Antibody variants against a bacterial 2Fe-2S ferredoxin-type protein

The starting design is an antibody Fv with these chains: VH: QVQLVQSGAEVKKPGASVKVSCKAFGYKRRNYFIHWVRQAPGQGLEWVGWIYTKNGDTNYAQKFQGRVTMTRDTSISTAYMELSRLRSDDTAVYYCARRLIPDTPLLIWGQGTMVTVSS VL: DIQMTQSPSSVSASVGDRVTIACRASESVIYFLNWYQQRPGKAPQLLIYAADYLRSGVPSRFSGSGSGTDFTLTINSLQPEDFATYYCQQYYDYPFTFGGGTKLEIK

It sits against a bacterial 2Fe-2S ferredoxin-type domain-containing protein: MAVLHVTDRDGRNHTLEGAEGWRVMEILRDHGVGVEGICGGACDCATCHVIVAPDWAGRLHPAREDELLKLDELPAIEATSRLSCQILWEEALDGLTLTLAEVN

Structure prediction before any mutation:
């Protein structure tokens, strides 16, 4: 069973079962980890901001322009910043490790 | 919308220096890379280097090392490229382009600045 | 340095034709490959990034393919605005390098 490793905004670690074809944001929301309410999955929700562990950043499909433009609007980003609503879960991502970014 | 606006055309003599500016609109207190790419008349594109606006770190193509200096003024969201000891083969349009973080494309380009070096 | 070899250097084609442009890297760039369109007197405009991702607003008649060292830009059903020069560019490693360009001319 493929799993996602998440450090939430309080520093607590979670191991969450992924569902094939779900957005990572939906996995987080389904498990009650850090994502409240408003993100519709269309690159218009800054609350989806996650920081991908360096070992994993190069294994994800490239960010599309809409994601990059939204990240560009955020006040603080990291080299491996992504929007979790733009990462589609697949079993090959078993062990994907990320940290929820602070929400402004 | 986000855009980069460059300074106007320059005509210089061999041996002089030129400083081209690249002002970013639509950004405030953001960290990004400004890359410089040039194109001689009728020729292809050549990467000159980049500056990272957060800390002023630079990376120059070896061909330009020692002749190019890239700087920025974060208070006015402007990056600069200065090229010294100009030669006639430095005649080109100089473009700035912006990259947000490593491993991403150059999404936003300036309009270009023609630099002509002639006797 | 990663050398980018682009072919052909020029193509004459008619409106409605299909054109294919090739780009070869001297070593693997994985998918870190851009395609640009440049009209005379204008800055290059990004068409395709990450080898096959169309930039927003780019018509679907443009497509990219390839990975590693061999890449292709395809333009289906050419339109009058497509006659321009096209460049590939790797962004895998510094220095960033460009192909020599392909001039697409009307004929």
């Amino acid at each position: 069973m493929a799993v996602l490793h998440v450090t939430d905004r309080d520093g607590r670690n979670h191991t969450l079962e992924g569902a094939e074809g779900w957005r990572v944001m939906e996995i987080l929301r389904d498990h009650g980890v850090g994502v409240e309410g408003i993100c519709g999955g269309a690159c218009d929700c800054a609350t989806c901001h996650v920081i991908v562990a360096p070992d994993w950043a190069g294994r994800l499909h490239p960010a599309r322009e809409d994601e990059l433009l939204k990240l560009d609007e955020l006040p603080a980003i990291e080299a491996t910043s992504r929007l979790s609503c733009q990462i589609l879960w697949e079993e090959a991502l078993d062990g994907l490790t990320l940290t929820l970014a602070e929400v402004n | 919308q986000v855009q980069l606006v460059q300074s106007g055309a320059e005509v210089k003599k061999p041996g002089a220096s030129v400083k081209v500016s690249c002002k970013a609109f639509g950004y405030k207190r953001r960290n990004y890379f400004i890359h410089w790419v040039r194109q001689a008349p009728g020729q292809g594109l050549e990467w000159v280097g980049w500056i990272y606006t957060k800390n002023g770190d630079t990376n120059y193509a070896q061909k330009f090392q020692g002749r190019v200096t890239m700087t920025r003024d974060t208070s006015i969201s402007t990056a600069y490229m200065e090229l010294s000891r100009l030669r006639s083969d430095d005649t080109a349009v100089y473009y700035c382009a912006r990259r947000l973080i490593p491993d991403t494309p150059l999404l936003i380009w300036g309009q270009g600045t023609m630099v002509t070096v002639s006797s | 340095d990663i050398q980018m070899t682009q072919s052909p250097s020029s193509v004459s084609a008619s409106v409605g034709d299909r054109v294919t442009i090739a780009c070869r890297a001297s070593e693997s760039v994985i998918y870190f490959l851009n395609w640009y369109q440049q009209r005379p007197g204008k800055a290059p405009q990004l068409l395709i990034y990450a080898a096959d991702y169309l930039r927003s607003g780019v018509p679907s008649r443009f497509s990219g393919s390839g990975s590693g060292t061999d890449f292709t830009l395809t333009i289906n059903s050419l339109q009058p605005e497509d006659f321009a020069t096209y460049y590939c560019q790797q962004y895998y490693d510094y220095p960033f390098t460009f192909g020599g360009g392909t001039k697409l001319e009307i004929k």

Every structure here, like every gain, loss or tie, is estimated by computation rather than measured. Numbering runs sequentially along each chain, not by an antibody scheme.

The heavy-chain CDR-H3 loop covers target L68, L71, I77 and A79, and heavy-chain R98 forms a salt bridge with target D72. The light chain meets target P62, R64 and E65. Each variant is built on and compared with the baseline, the best design so far.

What does heavy-chain P102V do, replacing a CDR-H3 proline that rests on target A79? It brings a large predicted gain and becomes the baseline. Valine keeps the contact and adds a backbone-to-backbone hydrogen bond with A79, plausibly through the amide hydrogen that proline lacks. The pose shifts: heavy-chain N31 and Y52 now bond to the target backbone, while heavy-chain Y27 loses its bond to target D72.

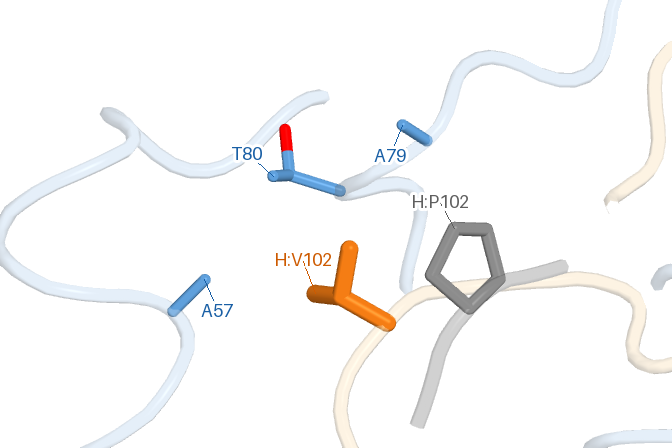
Heavy-chain P102V, old side chain gray and new orange, with target A57, A79 and T80 in blue. Each close-up shows one of several predicted models, with close polar atoms joined by dashes; the text follows the consensus of the predictions, so the two can differ.

How does heavy-chain Y52W/V102F fare, enlarging two residues that touch target A79 and bond to its backbone? It is expected to be a much weaker binder. Phenylalanine keeps the backbone bond, whereas tryptophan lies against target E78 and A79 without tyrosine's bond. That loss or the added bulk could be responsible.

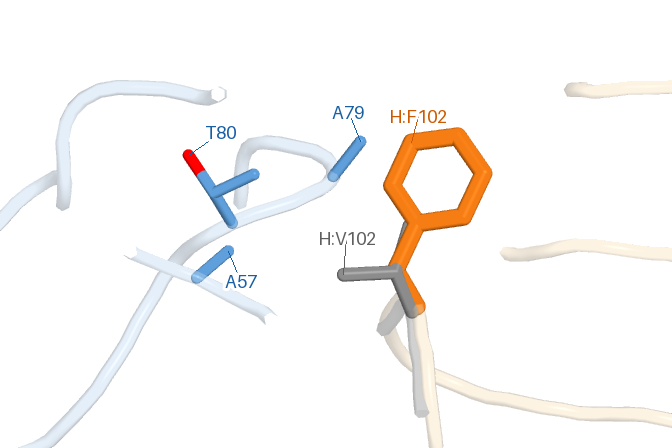
Heavy-chain V102F beside target A57, A79 and T80.

Heavy-chain I101 touches target L68, A79 and S81, and heavy-chain T104 also meets L68. What follows from I101Y/T104W? The predicted loss is large, and the model finds no reliable placement. Two aromatic rings may overcrowd the loop, though neither is tested alone.

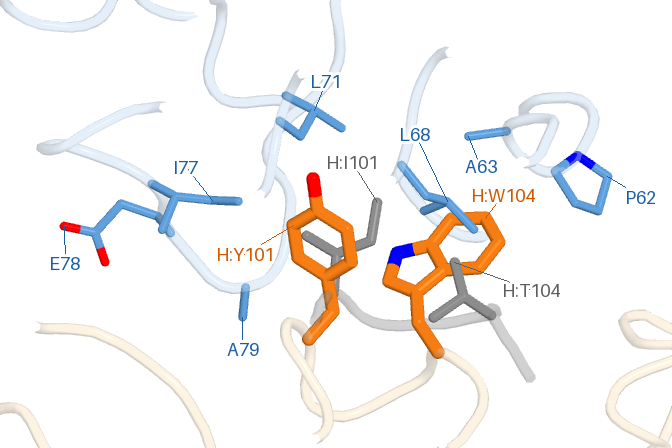
Heavy-chain I101Y/T104W among target P62, L68, L71, I77 and A79.

Does heavy-chain L100I matter, where leucine lies against target L71, D72 and I77? The variant is a far poorer predicted binder. In a shifted pose, isoleucine touches target L68 and D72 but misses L71 and I77. Branching nearer the backbone probably fits this hydrophobic patch badly.

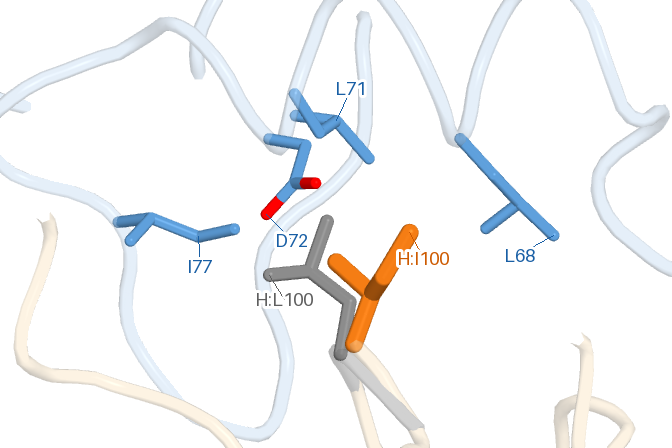
Heavy-chain L100I with target L68, L71, D72 and I77.

What about heavy-chain I101G/V102P, changing two neighbors that both contact target A79? By the model, it is far less likely to bind, and no dependable pose emerges. Glycine removes a packing side chain and proline removes an amide hydrogen, so either could contribute.

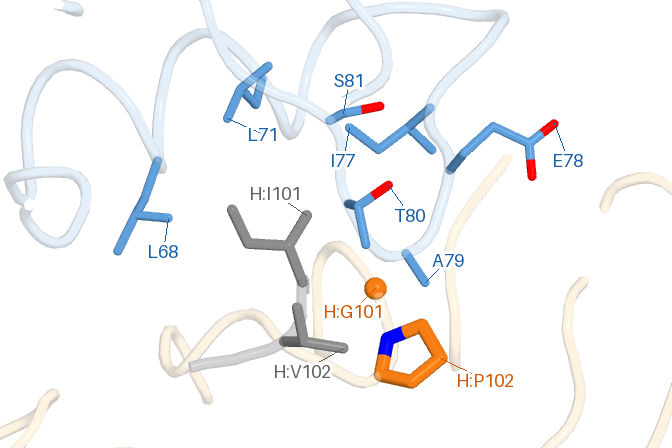
Heavy-chain I101G/V102P near target L68, A79, T80 and S81.

Heavy-chain N31 and V102 bond to the backbone of target I77 and A79, respectively. How does N31M/V102L compare? It is computed to be unfavorable. Leucine preserves valine's contacts, while methionine touches I77 without a hydrogen bond. The missing bond is a plausible cause, but leucine's size cannot be excluded.

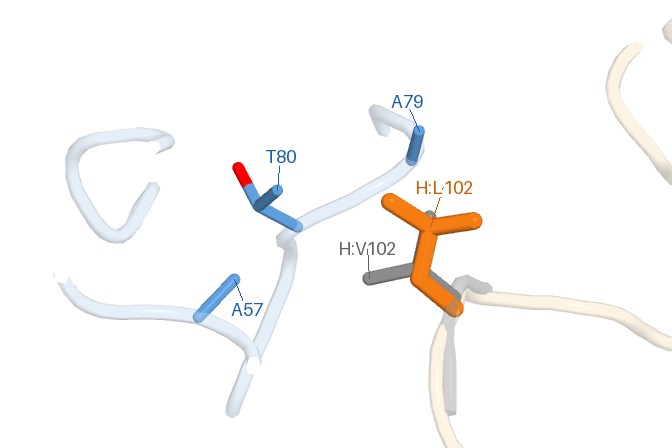
Heavy-chain V102L beside target A57, A79 and T80.

What happens when heavy-chain I101S replaces the isoleucine lying on target L68, A79 and S81? The result is a large predicted loss, with no trustworthy pose. Small, polar serine presumably cannot supply the hydrophobic packing, consistent with both earlier variants that replace this isoleucine.

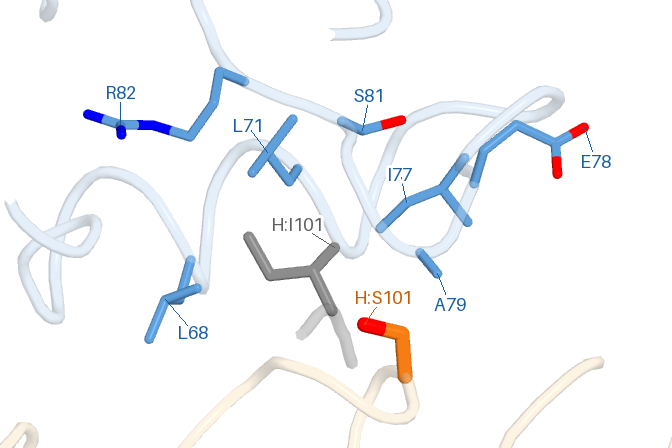
Heavy-chain I101S among target L68, L71, I77, A79 and S81.

Heavy-chain R30, in CDR-H1, bonds to the backbone of target D72 and E73. What does R30Y change? Predicted binding is about the same, so the baseline stays. Tyrosine makes no lasting contact, but heavy-chain R29 picks up bonds to the backbone of target D72 and L74, which may compensate.

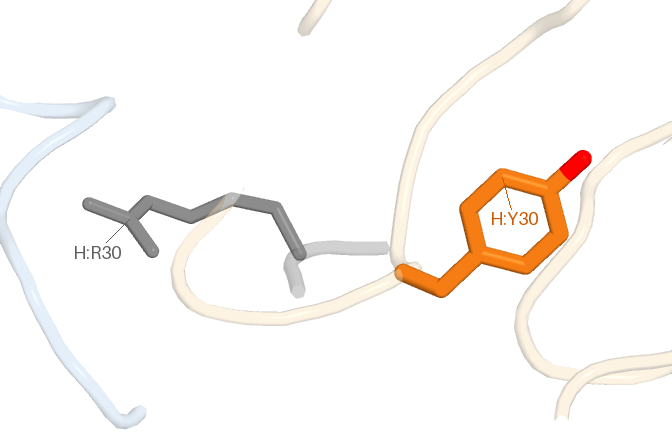
Heavy-chain R30Y, the old binder laid onto the new pose, with no target residue close enough to draw.

How does heavy-chain L100N do, putting an amide where leucine meets target L71, D72 and I77? It is expected to bind much more weakly, and its placement is uncertain. Asparagine resembles leucine in shape but is polar; together with the isoleucine variant, this suggests that both shape and hydrophobicity matter.

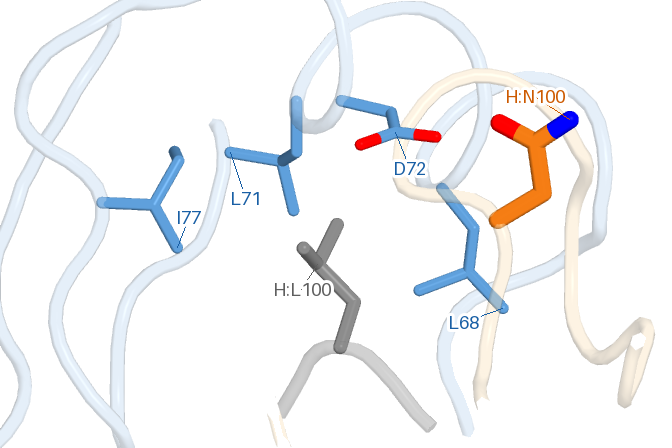
Heavy-chain L100N, laid onto the earlier design's pose, with target L68, L71, D72 and I77.

Heavy-chain Y52, in CDR-H2, rests on target A79 and bonds to its backbone. What is the effect of Y52N? It is computed to be strongly unfavorable. Asparagine holds no steady contact, probably because it is too short to reach where tyrosine does.

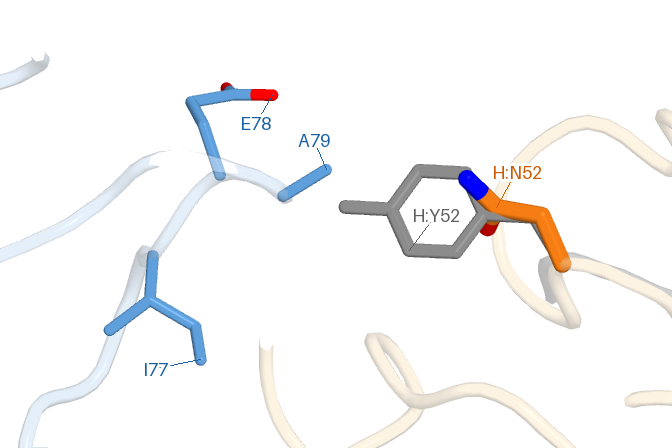
Heavy-chain Y52N near target I77, E78 and A79.

What comes of heavy-chain R99Q, at a CDR-H3 position with no consistent target contact? The variant is a better predicted binder and becomes the baseline. Glutamine makes no steady contact either, so the contacts do not explain the gain.

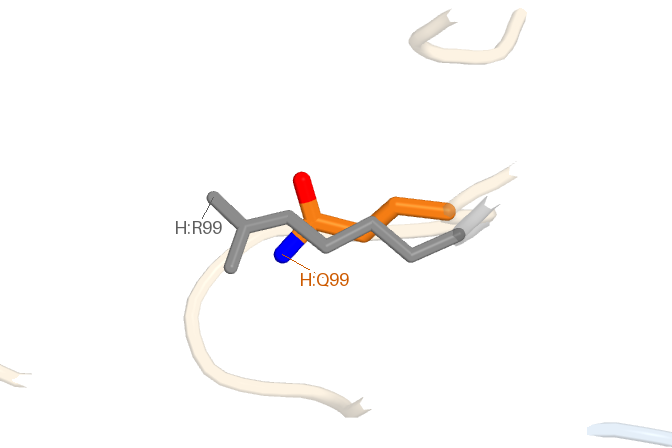
Heavy-chain R99Q, with no target residue near enough to draw.

Heavy-chain R29 only grazes target P75, as heavy-chain L107 does target L68. Where does R29T/L107W lead? By the model, it is more likely to bind, and both mutations join the baseline. Threonine bonds to the backbone of target P75 and touches P75 and I77, while tryptophan spreads over target E65 and L68. Fuller contact at either site may outweigh the contacts that heavy-chain R30 loses.

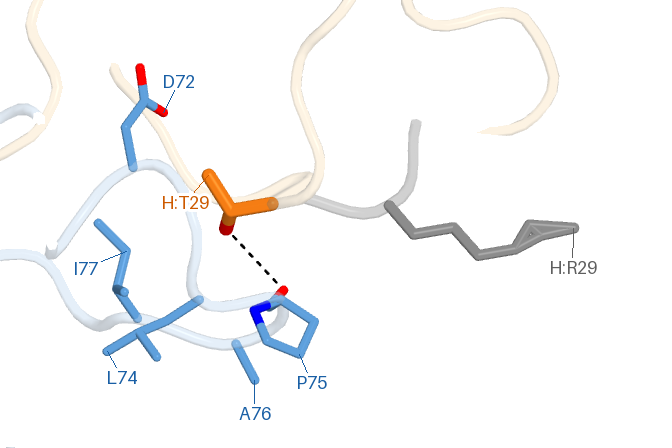
Heavy-chain R29T, the old binder laid onto the new pose, with target D72, P75 and I77.

What if heavy-chain Y27R accompanies light-chain Y53Q, the first tyrosine brushing target D72 and the second lying on target P62 and R64? The prediction hardly moves, and neither is kept. Arginine finds no stable partner, while glutamine hydrogen-bonds to R64. That bond and new contacts between heavy-chain T29 and target D72 may offset the lost packing.

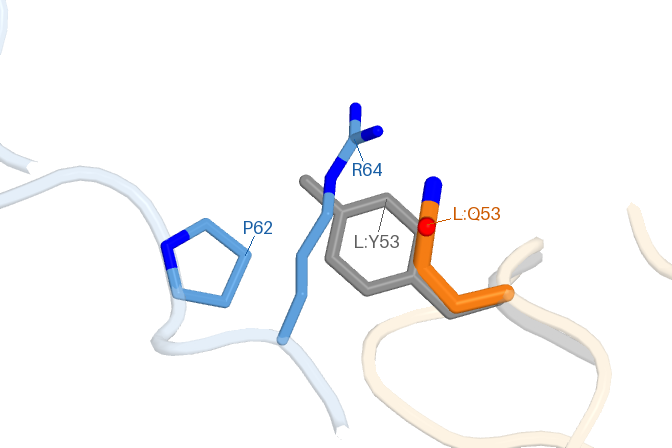
Light-chain Y53Q beside target P62 and R64.

How does heavy-chain T29H compare, given threonine's hold on target P75 and I77? It is computed to be about neutral, and threonine stays. Histidine still touches I77 but moves its hydrogen bond to target D72, apparently an even trade.

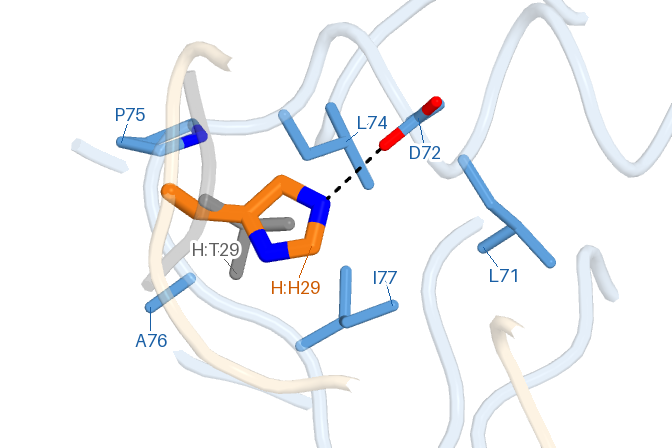
Heavy-chain T29H with target D72, L74, P75 and I77.

Heavy-chain L100 now touches target L68, L71, D72 and I77, while light-chain Y31 rests on target P62 and bonds to the backbone of target L60. What does pairing L100N with Y31D do? It gives a predicted loss. The pose shifts, leaving asparagine just brushing target A79, and aspartate bonds to target H61 but sits near target E90. Lost packing is a likely cause, given heavy-chain L100N alone, and repulsion between like charges may add to it.

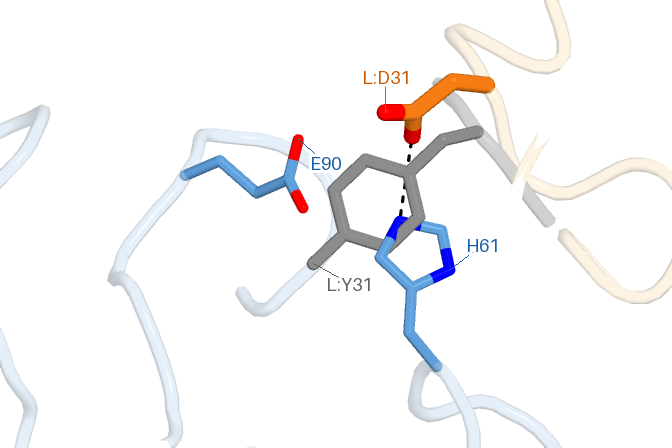
Light-chain Y31D, the old binder laid onto the new pose, with target H61 and E90.

Light-chain S56 bonds to target E65 through both backbone and side chain. How does S56G fare? It is expected to bind about as well and is not carried forward. The backbone bond survives, suggesting that the hydroxyl adds little.

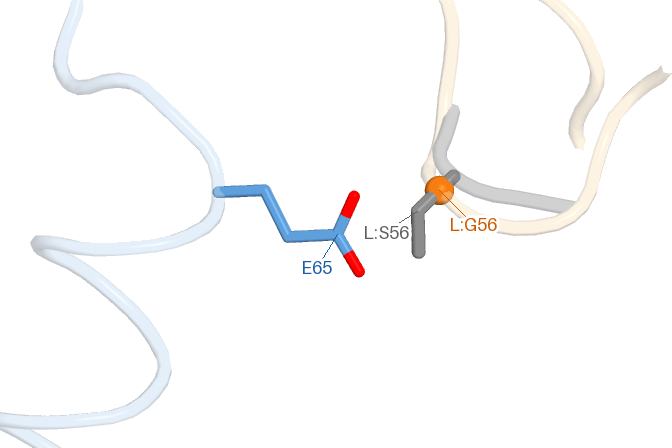
Light-chain S56G beside target E65.

What does heavy-chain N31R bring, where asparagine touches target I77 and bonds to its backbone? It is a predicted tie, leaving the baseline unchanged. Arginine keeps both contacts and adds a salt bridge to target E78, perhaps offset by the cost of stripping water from the charges.

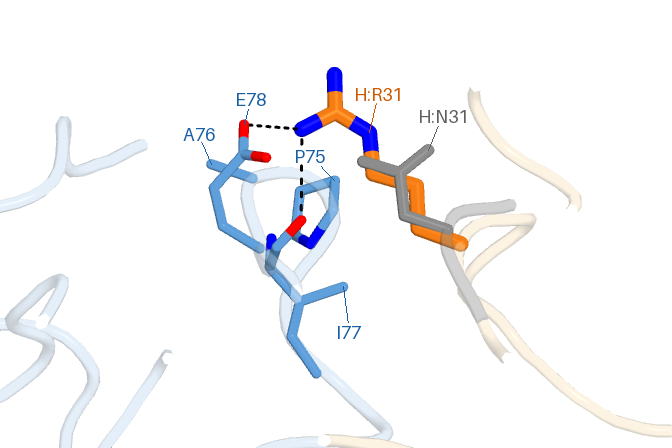
Heavy-chain N31R with target P75, A76, I77 and E78.

The best design overall carries heavy-chain R29T/R99Q/P102V/L107W and is a far better predicted binder than the start, with a confidently modelled interface: VH: QVQLVQSGAEVKKPGASVKVSCKAFGYKTRNYFIHWVRQAPGQGLEWVGWIYTKNGDTNYAQKFQGRVTMTRDTSISTAYMELSRLRSDDTAVYYCARQLIVDTPLWIWGQGTMVTVSS VL: DIQMTQSPSSVSASVGDRVTIACRASESVIYFLNWYQQRPGKAPQLLIYAADYLRSGVPSRFSGSGSGTDFTLTINSLQPEDFATYYCQQYYDYPFTFGGGTKLEIK

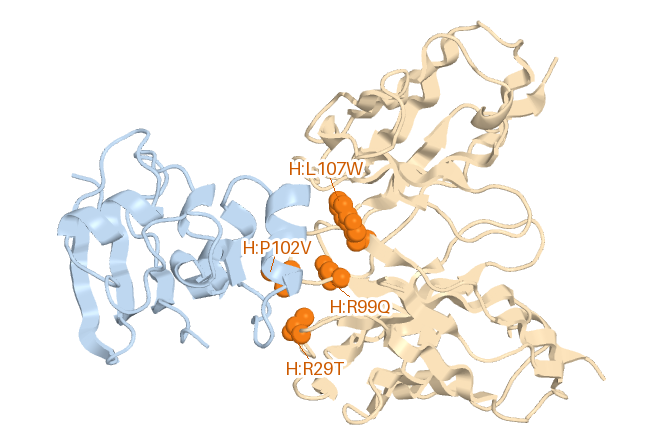
The final complex, target pale blue and binder pale orange, with side chains that differ from the start as orange spheres.

The predictions favor a binder that covers target L68, L71, I77 and A79 with medium-sized aliphatic side chains: leucine at heavy-chain 100, isoleucine at 101 and valine at 102. They also favor hydrogen bonds to the backbone of the target loop from P75 to A79, supplied by heavy-chain T29, N31, Y52 and the backbone of V102. Glutamine is preferred to arginine at heavy-chain 99, and heavy-chain W107 is favored at least alongside T29. The salt bridge from heavy-chain R98 to target D72 persists, though its worth is untested.

Heavy-chain 29 and 30 and light-chain 56 appear more forgiving, and heavy-chain 31 accepts arginine. The predictions argue against proline at heavy-chain 102, isoleucine or asparagine at 100, small polar residues at 101 or 52, and the paired bulky aromatic mutations tried around target L68 and A79.